The target is an Rrf2 family transcriptional regulator from the Patescibacteria group.

Target sequence: MIGLKRETDYAIQLLNFLAAKKKGFSSLKKFADISGISFWFLQKIARKLSLAGMITAGQGIKGGYKLKSAKNLNLLEVIKAMEGRVVFAPCLCEDAVDCAGKNRKCFTKAVSAKINKGMVKMLRGVNIYAA

Starting minibinder: MVEIIREFFNLALEILRIAKNANPALGEAFAKPPREFVGELMREELDKLSKMGEEGKEELRELEREYREFMRKFMEIVNSN

All structures and binding effects described here are computer predictions, not measurements.

The first mutant is E59→A, in the binder's third helix, where the glutamate has no steady contact with the target. Probably, it leaves the binder gripping less tightly, so it is dropped. Alanine makes no contact either. Elsewhere, binder E14 loses its hydrogen bond to the backbone of target L4, and binder A22 leaves target Q13, but nothing at position 59 explains why.

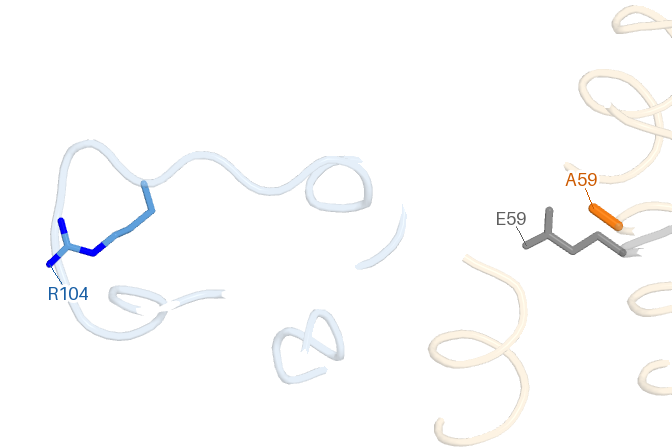
E59→A near target R104, with the old side chain in gray, the new one in orange and target residues in blue. Here and below, any dashes link polar atoms that lie close in one sampled model; a bond that most other predictions lack is treated as absent in the text.

F8→I changes a first-helix phenylalanine that rests against target I115 and M119. Introducing it sharply decreases predicted affinity, and it is discarded. The model can no longer place the binder with confidence. Isoleucine is still hydrophobic, but it is smaller and branches near the backbone, so it may fail to fill the ring's space.

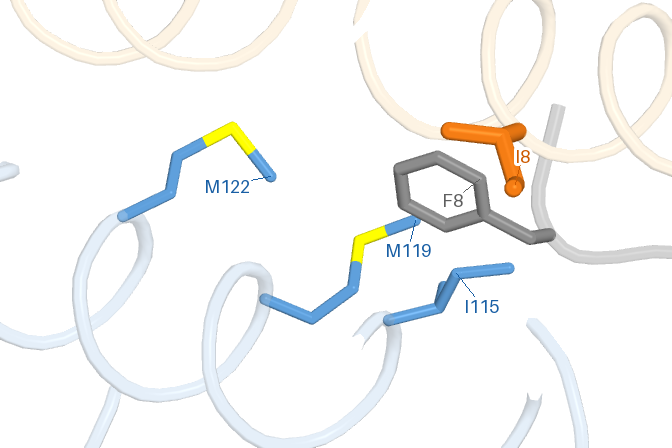
F8→I with target I115, M119 and M122.

Next comes I4→T + E14→Q + A29→K. In the first helix, I4 touches target T108, while E14 lies against target L4 and hydrogen-bonds to its backbone. In the second, A29 grazes target V126. Against the starting design, this mutant is predicted to be stronger, and it becomes the parent sequence.

T4 only brushes the target. Q14 keeps the backbone hydrogen bond and adds contact with target G3, while K29 reaches target A130 and hydrogen-bonds to its backbone. Binder I15 also gains contact with target L4 and M119. The longer reach at 29 may help, but the mutations arrive together and none can take the credit.

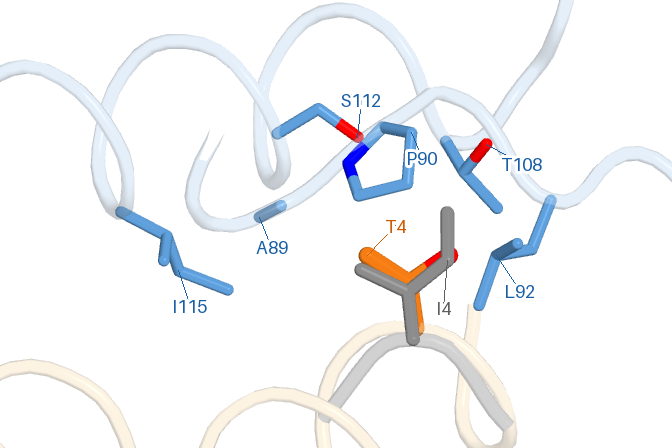
I4→T with target A89, P90, L92, T108, S112 and I115.

A12→L enlarges a first-helix residue that only just reaches target M119. It probably makes the binder hold on more tightly, and it joins the parent sequence. Leucine now sits against M119, and covering that greasy side chain seems to outweigh a lost contact between binder L41 and target I115.

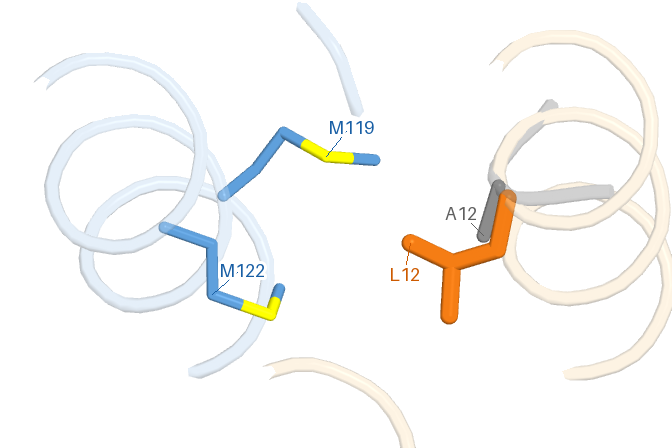
A12→L with target M119 and M122.

E59→A returns on this new background, where the glutamate still has no lasting target contact. Introducing it leaves predicted affinity about the same, and the parent sequence stays. Alanine again touches nothing, so its earlier cost does not look like a general need for glutamate here.

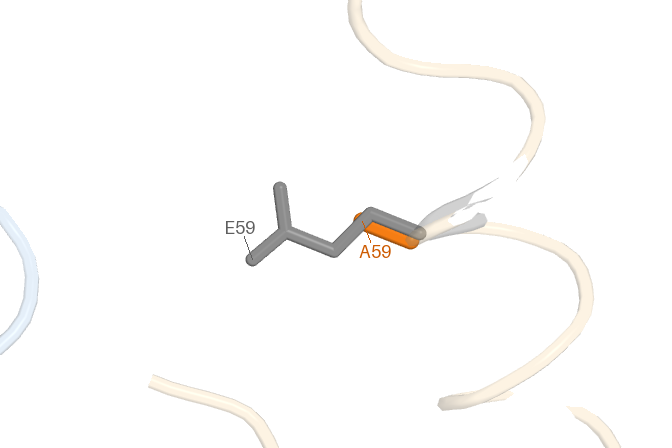
E59→A, with no target residue close enough to draw.

M1→S + F8→L + N21→L alters the binder's tip and first helix. M1 skims target T108 and V111, F8 lies on target I115, M119 and M122, and N21 grazes target Q13. Compared with the parent sequence, the prediction is weaker binding, so the mutant is set aside.

The S1 backbone hydrogen-bonds to target T108, and L21 still only grazes Q13. L8 keeps I115 and M119 but trades M122 for target F88, A89 and S112, while binder E44 loses its salt bridge to target K114. The result fits a preference for the ring at position 8, though the other mutations could contribute.

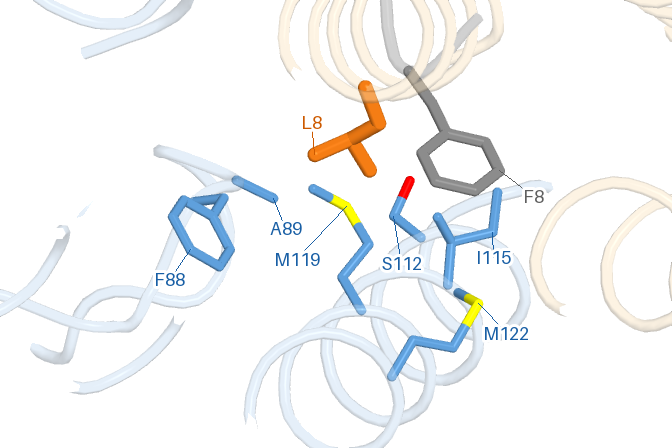
F8→L with target F88, A89, S112, I115, M119 and M122.

E3→R reverses a charge in the first helix, at a position with no steady target contact. The binder probably holds about as tightly as before, and the mutation is not kept. Arginine reaches target L92, but a flexible, charged side chain touching the edge of the site may be worth little.

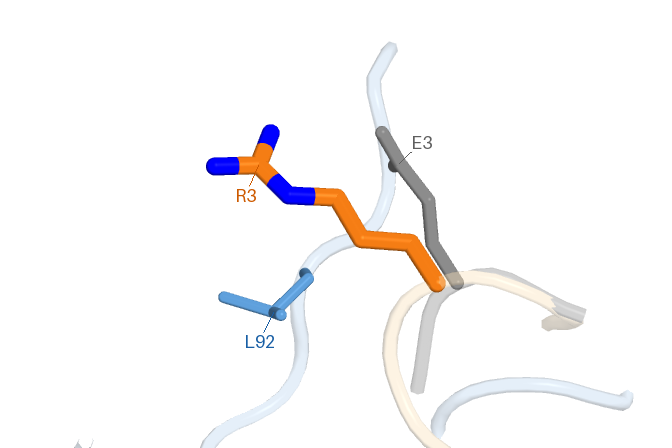
E3→R with target L92.

T4→I + L12→A + S50→A restores two starting residues and changes a second-helix serine. T4 brushes target A89, T108, S112 and I115, L12 covers target M119, and S50 has no stable contact. Introducing them greatly decreases predicted affinity, and the parent sequence stands.

I4 returns to T108, A12 hardly reaches M119, and A50 touches nothing. Losing L12 is a likely contributor, since it helped on its own, but the shares of the other mutations are unknown.

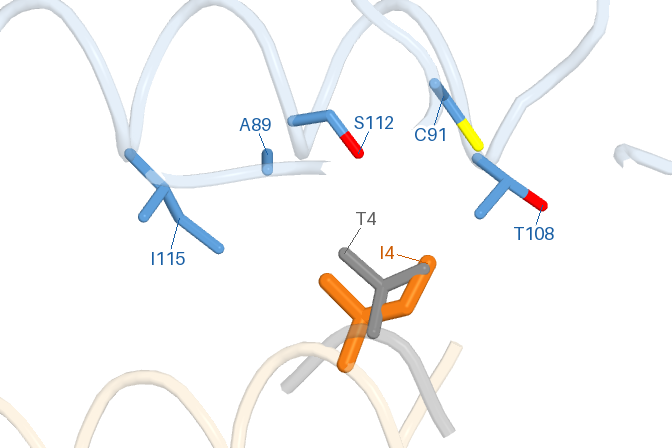
T4→I with target A89, C91, T108, S112 and I115.

E44→D shortens a second-helix residue that forms a salt bridge with target K114. Mutant versus parent sequence: roughly equivalent in the model, so E44 stays. Aspartate makes the same bridge, suggesting that the flexible lysine accommodates either length.

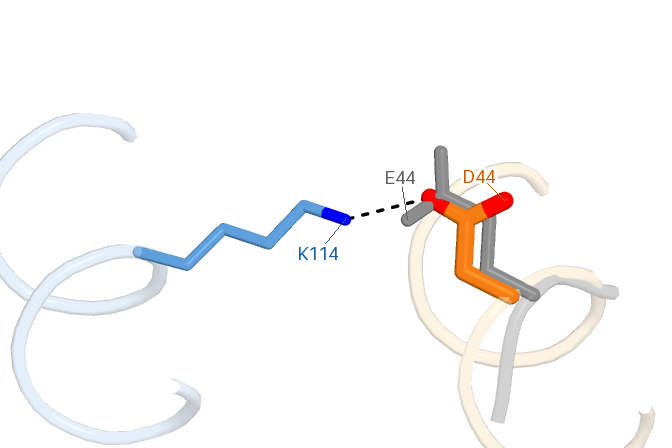
E44→D with target K114.

E44→K puts a positive charge in place of that same partner of target K114. Probably, binding is about as tight as before, and the parent sequence is retained. The bridge disappears, and K44 finds no steady contact. This ion pair seems dispensable, perhaps because water competes for it and binder E45 also pairs with K114.

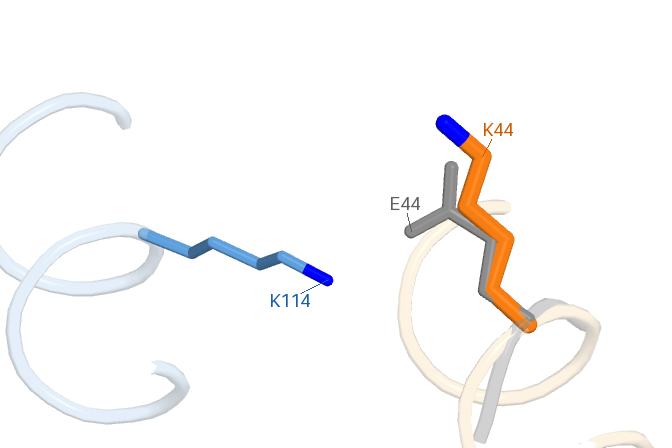
E44→K with target K114.

K48→A removes a second-helix positive charge that sits close to the like charge of target K114. Introducing it leaves predicted affinity essentially unchanged, and it is not adopted. Alanine touches target F107, but neither this small contact nor the relief of repulsion appears to count for much.

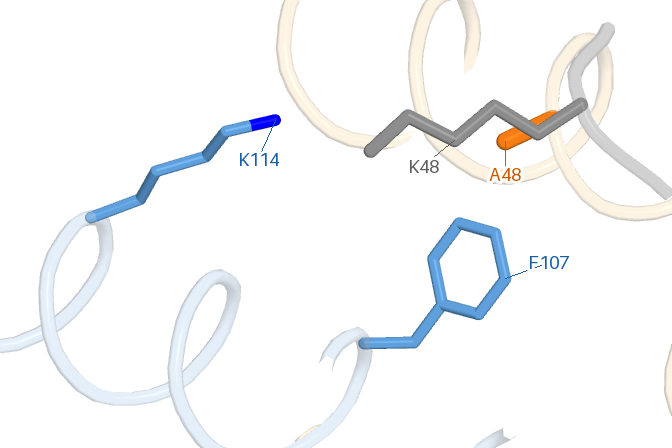
K48→A with target F107 and K114.

E55→K flips a third-helix charge that has no regular contact with the target. Against the parent sequence, predicted binding is equivalent, so E55 remains. Lysine finds no partner either, which likely explains the indifference.

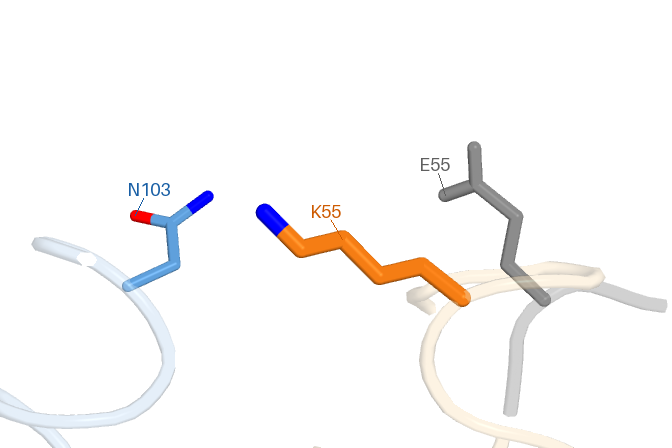
E55→K with target N103.

L26→I rearranges a second-helix side chain that leans on target I128. It probably leaves the binder holding about as tightly, and is not carried forward. Isoleucine touches the same I128, apparently offering similar hydrophobic bulk with no extra reach.

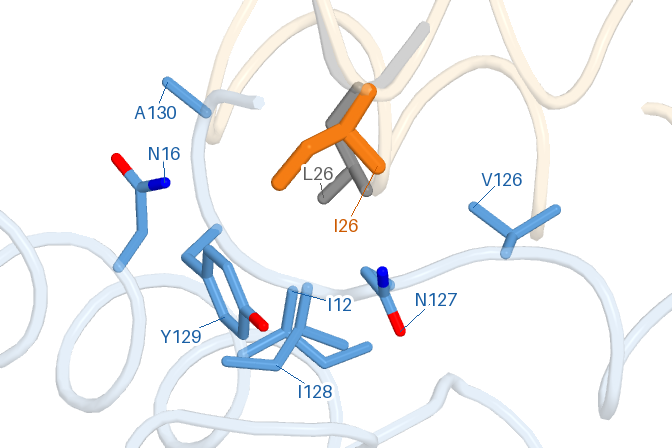
L26→I with target I12, N16 and V126 through A130.

In I5→Y + Q14→R + A25→P, the first-helix I5 rests on target V111, and Q14 touches target G3 and L4, hydrogen-bonding to the L4 backbone. A25, early in the second helix, skims target A130. Introducing the trio lowers predicted affinity by a large margin, and it is discarded.

Y5 adds target I115, R14 keeps the hydrogen bond but loses G3, and P25 makes no steady contact. Binder I18, F30 and E45 lose their contacts with target I12, V126 and V111, respectively. Bulkier side chains or the rigid proline may shift how the helices sit, but their effects cannot be separated.

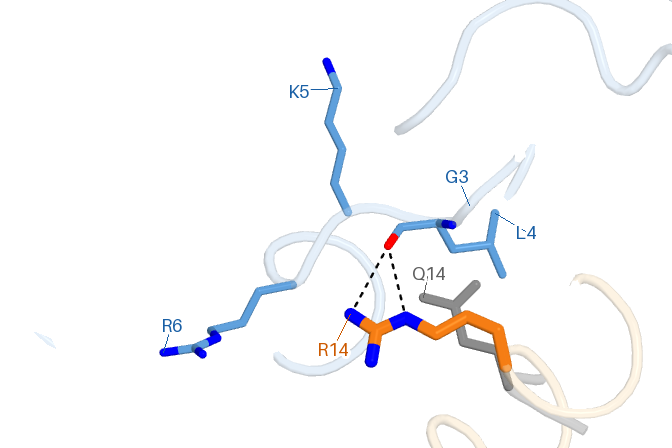
Q14→R with target G3, L4, K5 and R6.

Q14→R + L41→I + E45→P pairs that same change at Q14, the partner of target G3 and L4, with two in the second helix. L41 lightly touches target K114 and I115, while E45 lies on target V111 and forms a salt bridge with K114. Mutant versus parent sequence: predicted weaker, and not kept.

I41 sits closer against K114 and I115, but R14 loses the backbone hydrogen bond, and P45 gives up V111 and the salt bridge for target F107. Proline may distort the helix, and arginine may be unwelcome near the positive target K5. Both mutants carrying R14 fare worse, but neither tests it alone.

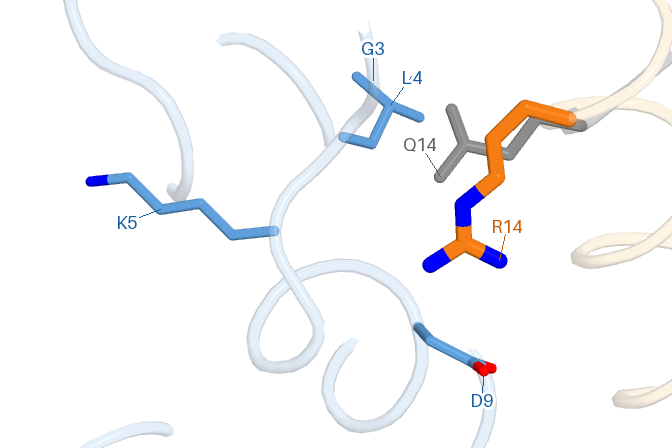
Q14→R with target G3, L4, K5 and D9.

L26→M gives the second-helix contact with target I128 a longer, unbranched side chain. Probably, the binder now holds the target more tightly, and this mutant becomes the parent sequence. Methionine keeps I128 and also reaches target I12, L75 and V126. Binder K29 gains contact with V126, while binder F30 gives up L75. Methionine's length and flexibility likely let it fill a hydrophobic pocket that leucine and isoleucine only partly occupy.

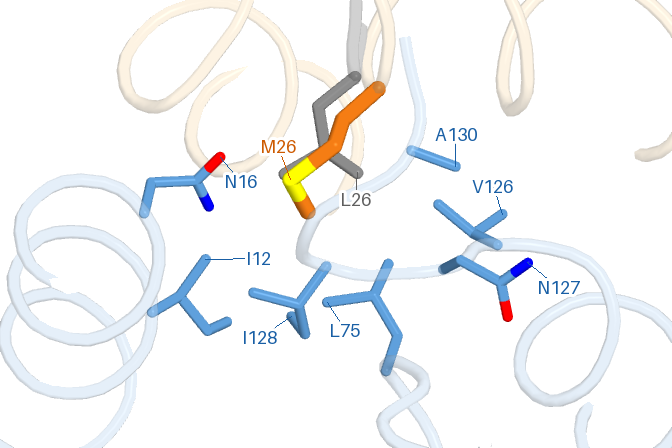
L26→M with target I12, N16, L75, V126, I128 and A130.

F30→H changes a second-helix ring that lies against target M122, L123 and V126. Introducing it steeply decreases predicted affinity, so F30 stays. Histidine holds no steady contact, and the loss spreads: binder I15 leaves target M119, and binder N23 loses its hydrogen bond to target N16. A smaller, polar ring is probably a poor match for this oily patch.

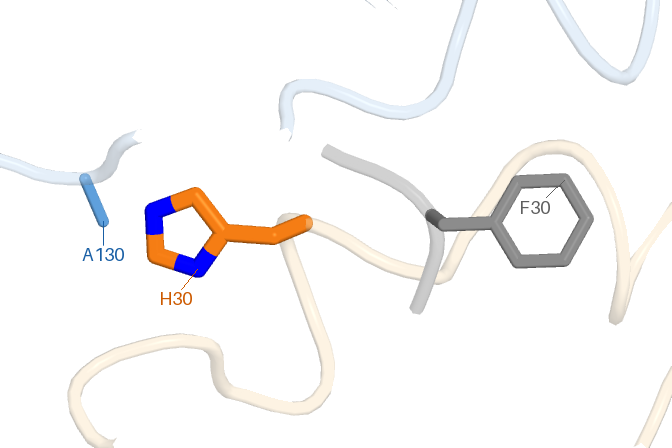
F30→H with target A130, showing the old binder laid onto the new pose.

The best design overall carries I4→T + A12→L + E14→Q + L26→M + A29→K, and is predicted to bind far more strongly than the starting one.

Final sequence: MVETIREFFNLLLQILRIAKNANPAMGEKFAKPPREFVGELMREELDKLSKMGEEGKEELRELEREYREFMRKFMEIVNSN

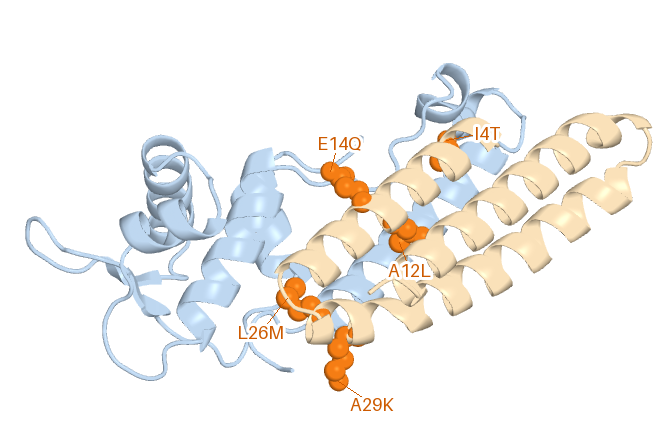
The final complex, with the target in pale blue, the binder in pale orange and side chains that differ from the start as orange spheres.

For this target, the predictions favor well-fitted hydrophobic side chains on the binder's first two helices. They favor phenylalanine at position 8 against target I115 and M119, and at 30 against target M122, L123 and V126. Leucine at 12 covers target M119, and methionine at 26 reaches among target I12, L75, V126 and I128. Binder L11, I15, I18 and F37 extend this surface, though none is tested by mutation.

Binder Q14 and N23 supply hydrogen bonds to the target's L4 backbone and N16, but their separate value is unknown, as is that of T4 and K29. Charge changes at binder positions 3, 44, 48 and 55 make little predicted difference. The predictions argue against isoleucine at 8, histidine at 30 and alanine at 12. More tentatively, since these appear only in combinations, they also disfavor leucine at 8, arginine at 14 and proline in the second helix.